Mutations in an antibody Fv modelled against a DUF4313 domain-containing protein

The target is a DUF4313 domain-containing protein from Bacteroidales: METKTIIIEGREFNLIRFKNEWVFPFITTYECGLGSPIAFMLYYLVGDSLEYYTCVTVNLPECKRSAGCQFIDTNNNDSNILDWLEENKFGERTNRIGTSGFCTYPEFDFYKGEKFHEYKKMSENL

The starting Fv, numbered sequentially along each chain, is: VH: QVQLVQSGAEVKKPGASVKVSCKAFGYSFLGYEIHWVRQAPGQGLEWVGWIFIPLGNTNYAQKFQGRVTMTRDTSISTAYMELSRLRSDDTAVYYCARWDILLRRLDIWGQGTMVTVSS VL: DIQMTQSPSSVSASVGDRVTIACRASESIGKKLNWYQQRPGKAPQLLIYAADLLRSGVPSRFSGSGSGTDFTLTINSLQPEDFATYYCQQYSFSPPTFGGGTKLEIK

Backbone model:
Amino acid sequence: METKTIIIEGREFNLIRFKNEWVFPFITTYECGLGSPIAFMLYYLVGDSLEYYTCVTVNLPECKRSAGCQFIDTNNNDSNILDWLEENKFGERTNRIGTSGFCTYPEFDFYKGEKFHEYKKMSENL
Amino acid sequence: QVQLVQSGAEVKKPGASVKVSCKAFGYSFLGYEIHWVRQAPGQGLEWVGWIFIPLGNTNYAQKFQGRVTMTRDTSISTAYMELSRLRSDDTAVYYCARWDILLRRLDIWGQGTMVTVSS
Amino acid sequence: DIQMTQSPSSVSASVGDRVTIACRASESIGKKLNWYQQRPGKAPQLLIYAADLLRSGVPSRFSGSGSGTDFTLTINSLQPEDFATYYCQQYSFSPPTFGGGTKLEIK
């Protein structure tokens, strides 16, 4: 996979390629829901700074989800987002879905992704 | 120019509520947290809570749980803090400040909003 | 909650002096500490983040050091605009907490 490292104001960021952008996956948690629900966000390089690009996940507190899993916002993100996540070793899609109103969202298993654990550690150590 | 501009001073009676606005200019509002920090006259800084602008989730200091609500309207790049059941010891300047999620600091502060609670 | 203890609570100094302000955390916070300056009647401003990194535009006479529980802010060759109150803030544990402040006064 295509990667590069930049330094912004004395801090090092390891970027990966998403389409035509350089992104930093920022991993945090949603407030609501059992098990500190995973929030997977992308920041992208604009000039000399990293700016918010998108939130890849969606939180559905009323829906059951497996440990290490979260629902993917395929409605507000590129149709290839699940492929990108797997190709970059962030985990594996499951066969489960969550629903909210008229929308359905595929479940994704982040704990199976070696890159998820790397970026989770980087995000925590910021 | 990157800045946060807050609503004007408020004078309230005990038991009332106050809602302070914090409008962002010159940067992408969705990339940050907004923290609220207050300072009673002659005192130090006290953290009230934050709102994570991308997702809308909040975290409040325990002493304000049940009395404070933080919201945002991303269409007008504005954050709000509402404090209810005001007491005289809530008299303070209330600041909003931008938390850079990646660099981990409060790098831009609003000018402050004086809230006076008196009979 | 993590207690942040600043010392001294106030200090008098002259233009040109070297001043050191201390901040102690009740538990180890690594380098997750920021320093803010507040001039009278003004909002606080960021000086230093991650214990020792200067914000862009902050004069090089300001420096930070420390890790774990003991941190210092040093101002070399004080200038008139440096007379202010200085606050440390930890962000390792929720809730983030501020120190009580150190007021730097002209002698």

None of these binders has been made or assayed; their structures and binding effects are all computed.

Variant 1. The starting Fv is the first template, and heavy L30M replaces a CDR-H1 leucine that rests against target Y52. Predicted affinity is retained, and the template stays as it is. The methionine lies against the same tyrosine, which suggests that either hydrophobic side chain can cover this ring.

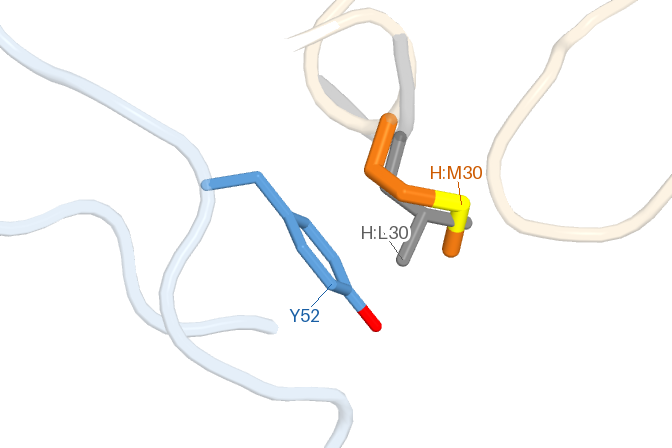
Heavy L30M beside target Y52, with the old side chain in gray, the new one in orange and the target in blue. These views use one predicted model apiece and draw its polar contacts as dashes; the text counts only contacts that most of the models share.

Variant 2. Light K32R changes a CDR-L1 lysine that hydrogen-bonds to the backbone of target E124. With this mutation, the Fv is expected to bind about as strongly, and the template keeps its lysine. The arginine only grazes target E124, N125 and L126. The hydrogen bond thus seems dispensable when a long, positively charged side chain remains.

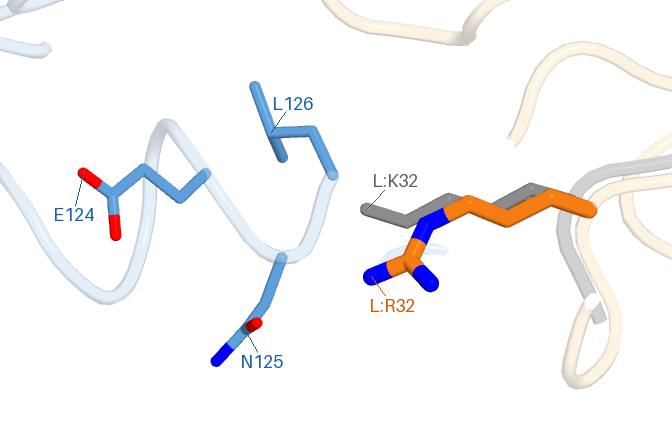
Light K32R with target E124, N125 and L126.

Variant 3. Heavy T58N alters a CDR-H2 threonine whose backbone hydrogen-bonds to target E31. The prediction is a probable wash, and the mutation is not kept. The asparagine makes only glancing contact with that glutamate, so the original bond appears to contribute little.

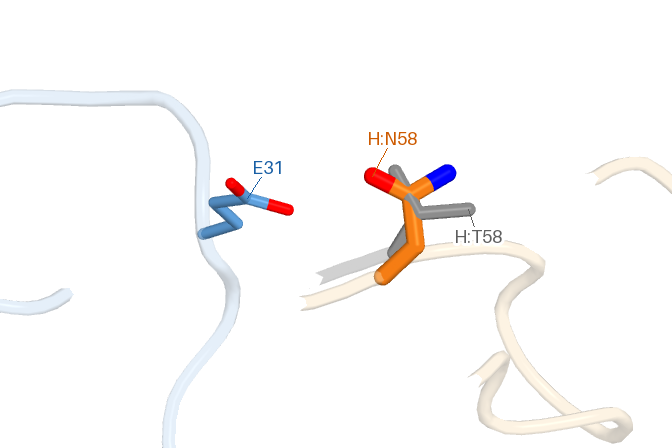
Heavy T58N with target E31.

Variant 4. Heavy G31W puts tryptophan in place of a CDR-H1 glycine whose backbone hydrogen-bonds to target Y43. The mutation makes for a far worse predicted binder and is discarded. The tryptophan lies against target Y52, but the bond to target Y43 disappears, heavy L30 loses target Y52, and heavy P54 loses target M41 and Y52. The bulky indole probably crowds its neighbours off a surface that glycine lets them approach closely.

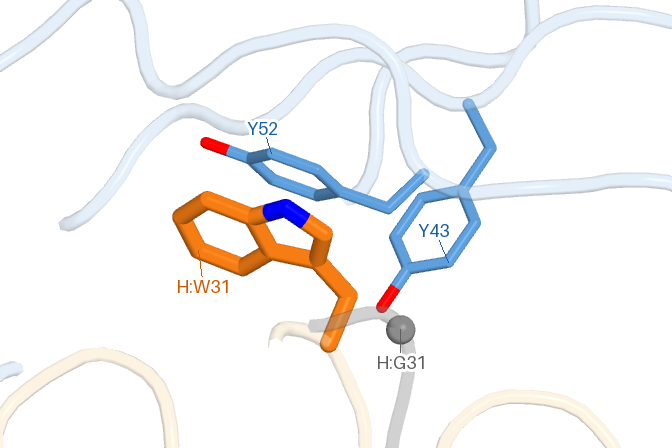
Heavy G31W with target Y43 and Y52.

Variant 5. Light K32G substitutes glycine for the lysine that bonds to the backbone of target E124. Should it be adopted, the target is expected to be held more weakly, so the lysine stays. Glycine makes no lasting contact, although heavy R104 gains a hydrogen bond to the backbone of target L126. Since arginine also gives up the lysine's bond and is tolerated, the cost more likely reflects lost charge or reach near the glutamate, or a more flexible loop.

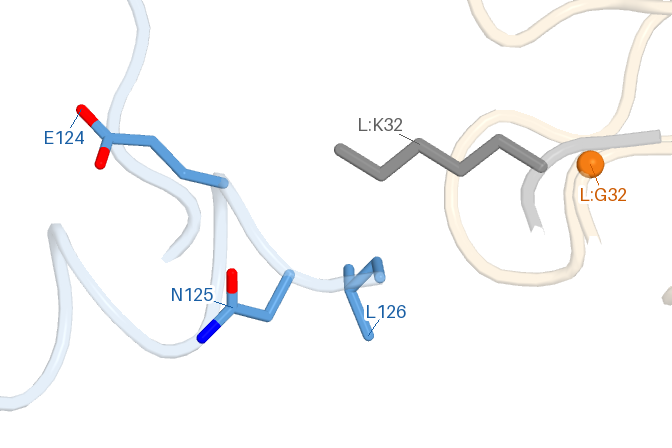
Light K32G with target E124, N125 and L126.

Variant 6. Heavy R104Y exchanges a CDR-H3 arginine that hydrogen-bonds to the backbone of target S123 and leans on target L126. Computed affinity is greatly diminished versus the template, which is left unchanged. The tyrosine preserves both interactions, and heavy I101 gains contact with target Y43, so the contacts do not explain the loss. The charge or flexibility of arginine may matter here.

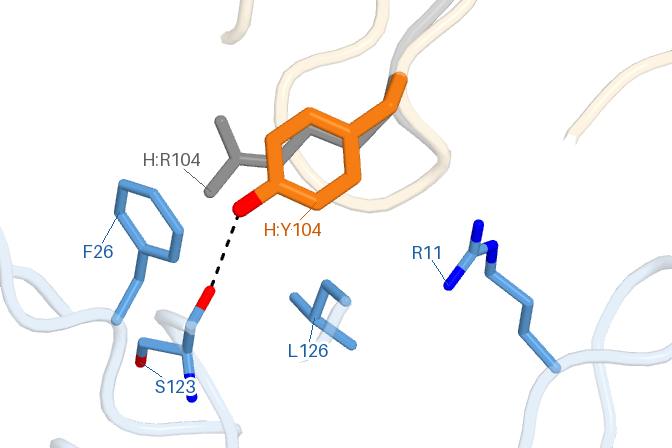
Heavy R104Y with target R11, F26, S123 and L126.

Variant 7. Heavy L103K replaces a CDR-H3 leucine that sits against target R11 and F13 and bonds to that arginine through its own backbone. So mutated, the Fv is predicted to bind less strongly, and the leucine is retained. The lysine abandons these partners to lie against target E9 and form a salt bridge with it. Heavy N57 also loses target E31, and heavy L102 loses target L126. The new ion pair apparently cannot repay the lost packing and hydrogen bond.

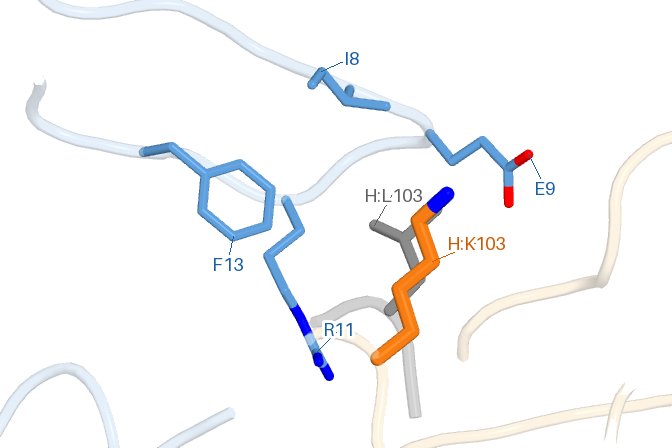
Heavy L103K with target I8, E9, R11 and F13.

Variant 8. Heavy L106F changes a CDR-H3 leucine that has no stable contact with the target. The modelled effect is a probable wash, and the template stands. Phenylalanine does not engage the target either, though heavy L103 now touches target I8 and heavy R104 touches target R11. These added contacts may reflect a small loop adjustment with little net benefit.

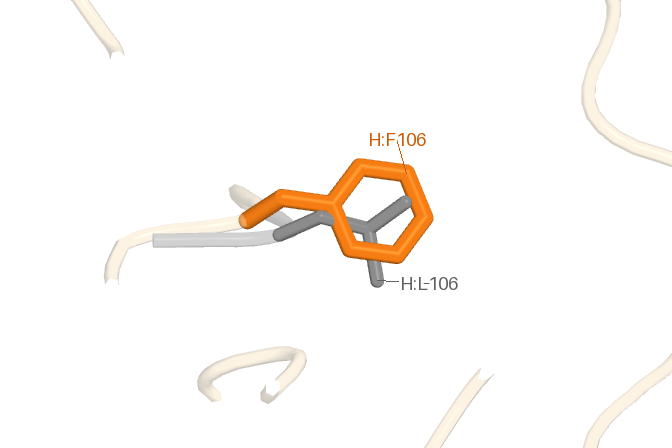
Heavy L106F, with no target residue near enough to be drawn.

Variant 9. Heavy N57D converts a CDR-H2 asparagine lying against target E31 to aspartate. This makes for a better predicted binder, which becomes the template. The aspartate keeps the contact and adds a hydrogen bond to the backbone of target E31. Heavy W50 also settles against that residue, while heavy L102 loses target L126. Although two acidic residues might be expected to repel, a carboxylate is a good acceptor for a backbone NH, and this bond plausibly anchors the loop.

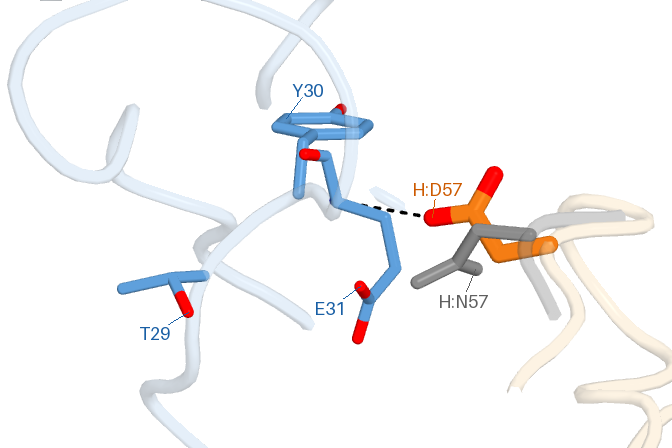
Heavy N57D with target T29, Y30 and E31.

Variant 10. Heavy R104M replaces the CDR-H3 arginine, whose only steady partner in the current template is target L126. With methionine adopted, the target is predicted to be held more weakly, so the arginine remains. Methionine still touches that leucine, leaving the contacts with no explanation to offer. Both tyrosine and the flexible methionine preserve packing yet lose ground, which points to a role for the charged guanidinium group.

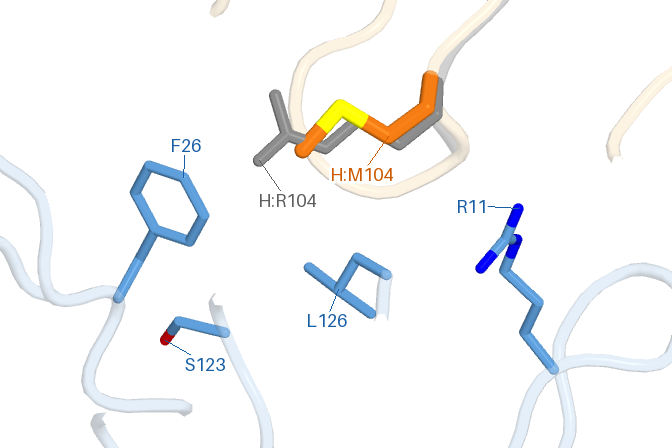
Heavy R104M with target R11, F26, S123 and L126.

Variant 11. Light D52T alters a CDR-L2 aspartate that makes no persistent target contact. Modelled affinity is retained from the template, and the mutation is set aside. Threonine likewise finds no partner, consistent with a position outside the binding surface.

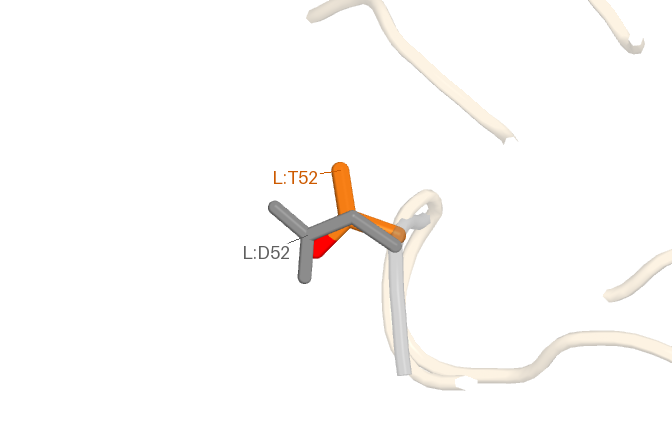
Light D52T, with no target residue within drawing range.

Variant 12. Heavy P54A exchanges a CDR-H2 proline that rests on target Y52. With this mutation, the Fv is expected to bind more strongly, and the alanine joins heavy D57 in the template. Alanine touches the same tyrosine, so the contacts do not account for the gain. Removing the proline ring may let the loop backbone take a less strained shape.

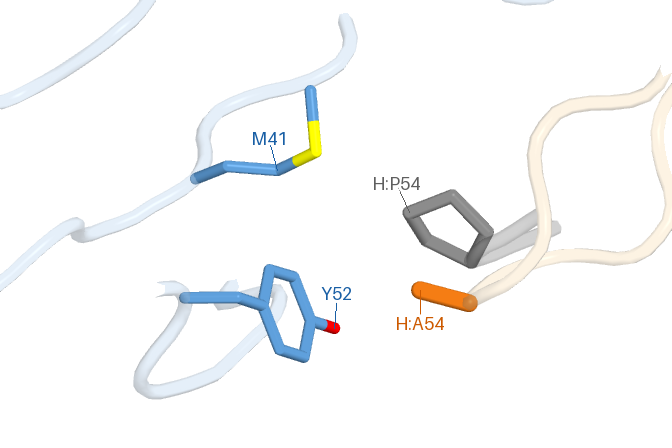
Heavy P54A with target M41 and Y52.

Variant 13. Heavy R105F replaces a CDR-H3 arginine that forms a salt bridge with target E9. The computed result is a probable wash, and the arginine is kept. Phenylalanine makes no steady contact, but light R55 now pairs with target E9, and heavy L103 reaches target I8. The substitute salt bridge may offset the one removed.

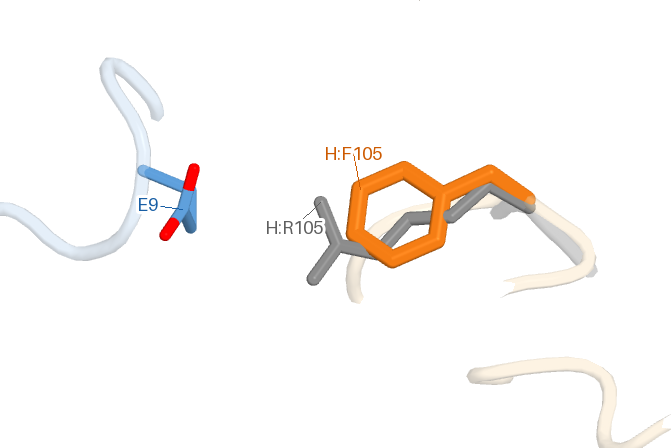
Heavy R105F with target E9.

Variant 14. Heavy L55F changes a CDR-H2 leucine in contact with target Y30 and C55. The mutation makes for a better binder in the prediction and is carried into the template. Phenylalanine keeps both partners and extends to target A39 and M41. Its larger, flat ring probably covers this hydrophobic patch on the target's strands more completely.

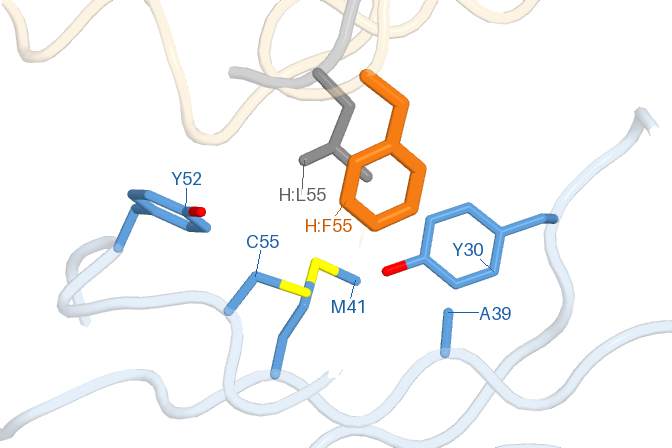
Heavy L55F with target Y30, A39, M41, Y52 and C55.

Variant 15. Heavy E33Q turns a CDR-H1 glutamate with no stable target contact into its amide. Should it be adopted, the target is expected to be held about equally tightly, and the template is unchanged. Glutamine also stays unengaged, so the negative charge here seems to matter little.

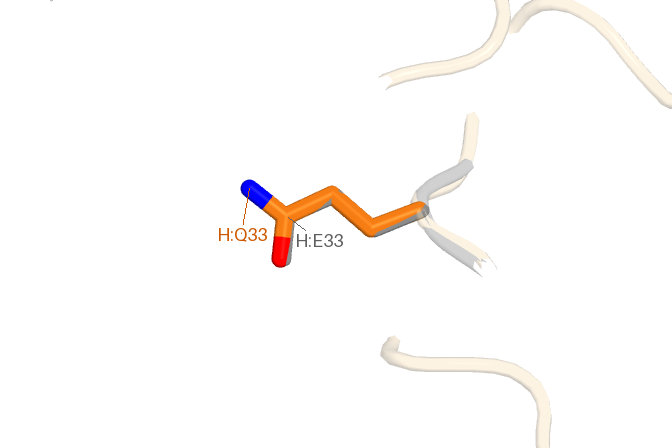
Heavy E33Q, with no target residue close enough to appear.

The best design overall carries heavy P54A, L55F and N57D, all in CDR-H2. It is predicted to bind far better than the starting Fv, and its interface is modelled with confidence. Its sequence is: VH: QVQLVQSGAEVKKPGASVKVSCKAFGYSFLGYEIHWVRQAPGQGLEWVGWIFIAFGDTNYAQKFQGRVTMTRDTSISTAYMELSRLRSDDTAVYYCARWDILLRRLDIWGQGTMVTVSS VL: DIQMTQSPSSVSASVGDRVTIACRASESIGKKLNWYQQRPGKAPQLLIYAADLLRSGVPSRFSGSGSGTDFTLTINSLQPEDFATYYCQQYSFSPPTFGGGTKLEIK

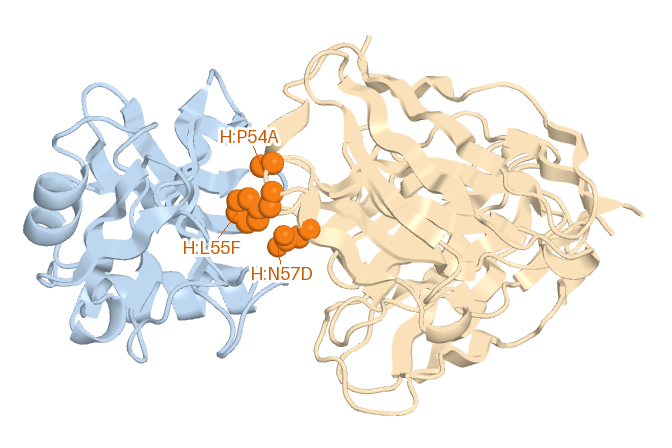
The whole final complex, with the target in pale blue, the binder in pale orange and the side chains that differ from the start as orange spheres.

Against this target, the predictions favor hydrophobic coverage of the strands, supported by hydrogen bonds to the target's backbone. In CDR-H2 they prefer alanine to proline at heavy 54, beside target Y52, and an aromatic ring at heavy 55, spanning target Y30, A39, M41 and C55. At heavy 57 they favor a carboxylate that bonds to the backbone of target E31. CDR-H1 is served by leucine or methionine at heavy 30 and by glycine at heavy 31.

In CDR-H3, heavy L102 meets target F13, F24, F26, Y43 and L50, and heavy I101 adds cover on target F26. Elsewhere, heavy F52 lies on target M41, while light Y49 and Y91 hydrogen-bond to target E9 and R11, respectively. These binder positions are not varied, so their importance is inferred from the modelled structure alone. The variants support leucine at heavy 103, arginine at heavy 104, and a long basic side chain at light 32, near target E124.

The predictions disfavor tryptophan's bulk at heavy 31, trading the packing of heavy 103 for a salt bridge, uncharged replacements at heavy 104, and glycine at light 32. The mutations at positions without steady target contact (heavy 33, heavy 106 and light 52) bring no predicted benefit, whereas every predicted gain comes from refining a CDR-H2 residue that already touches the target.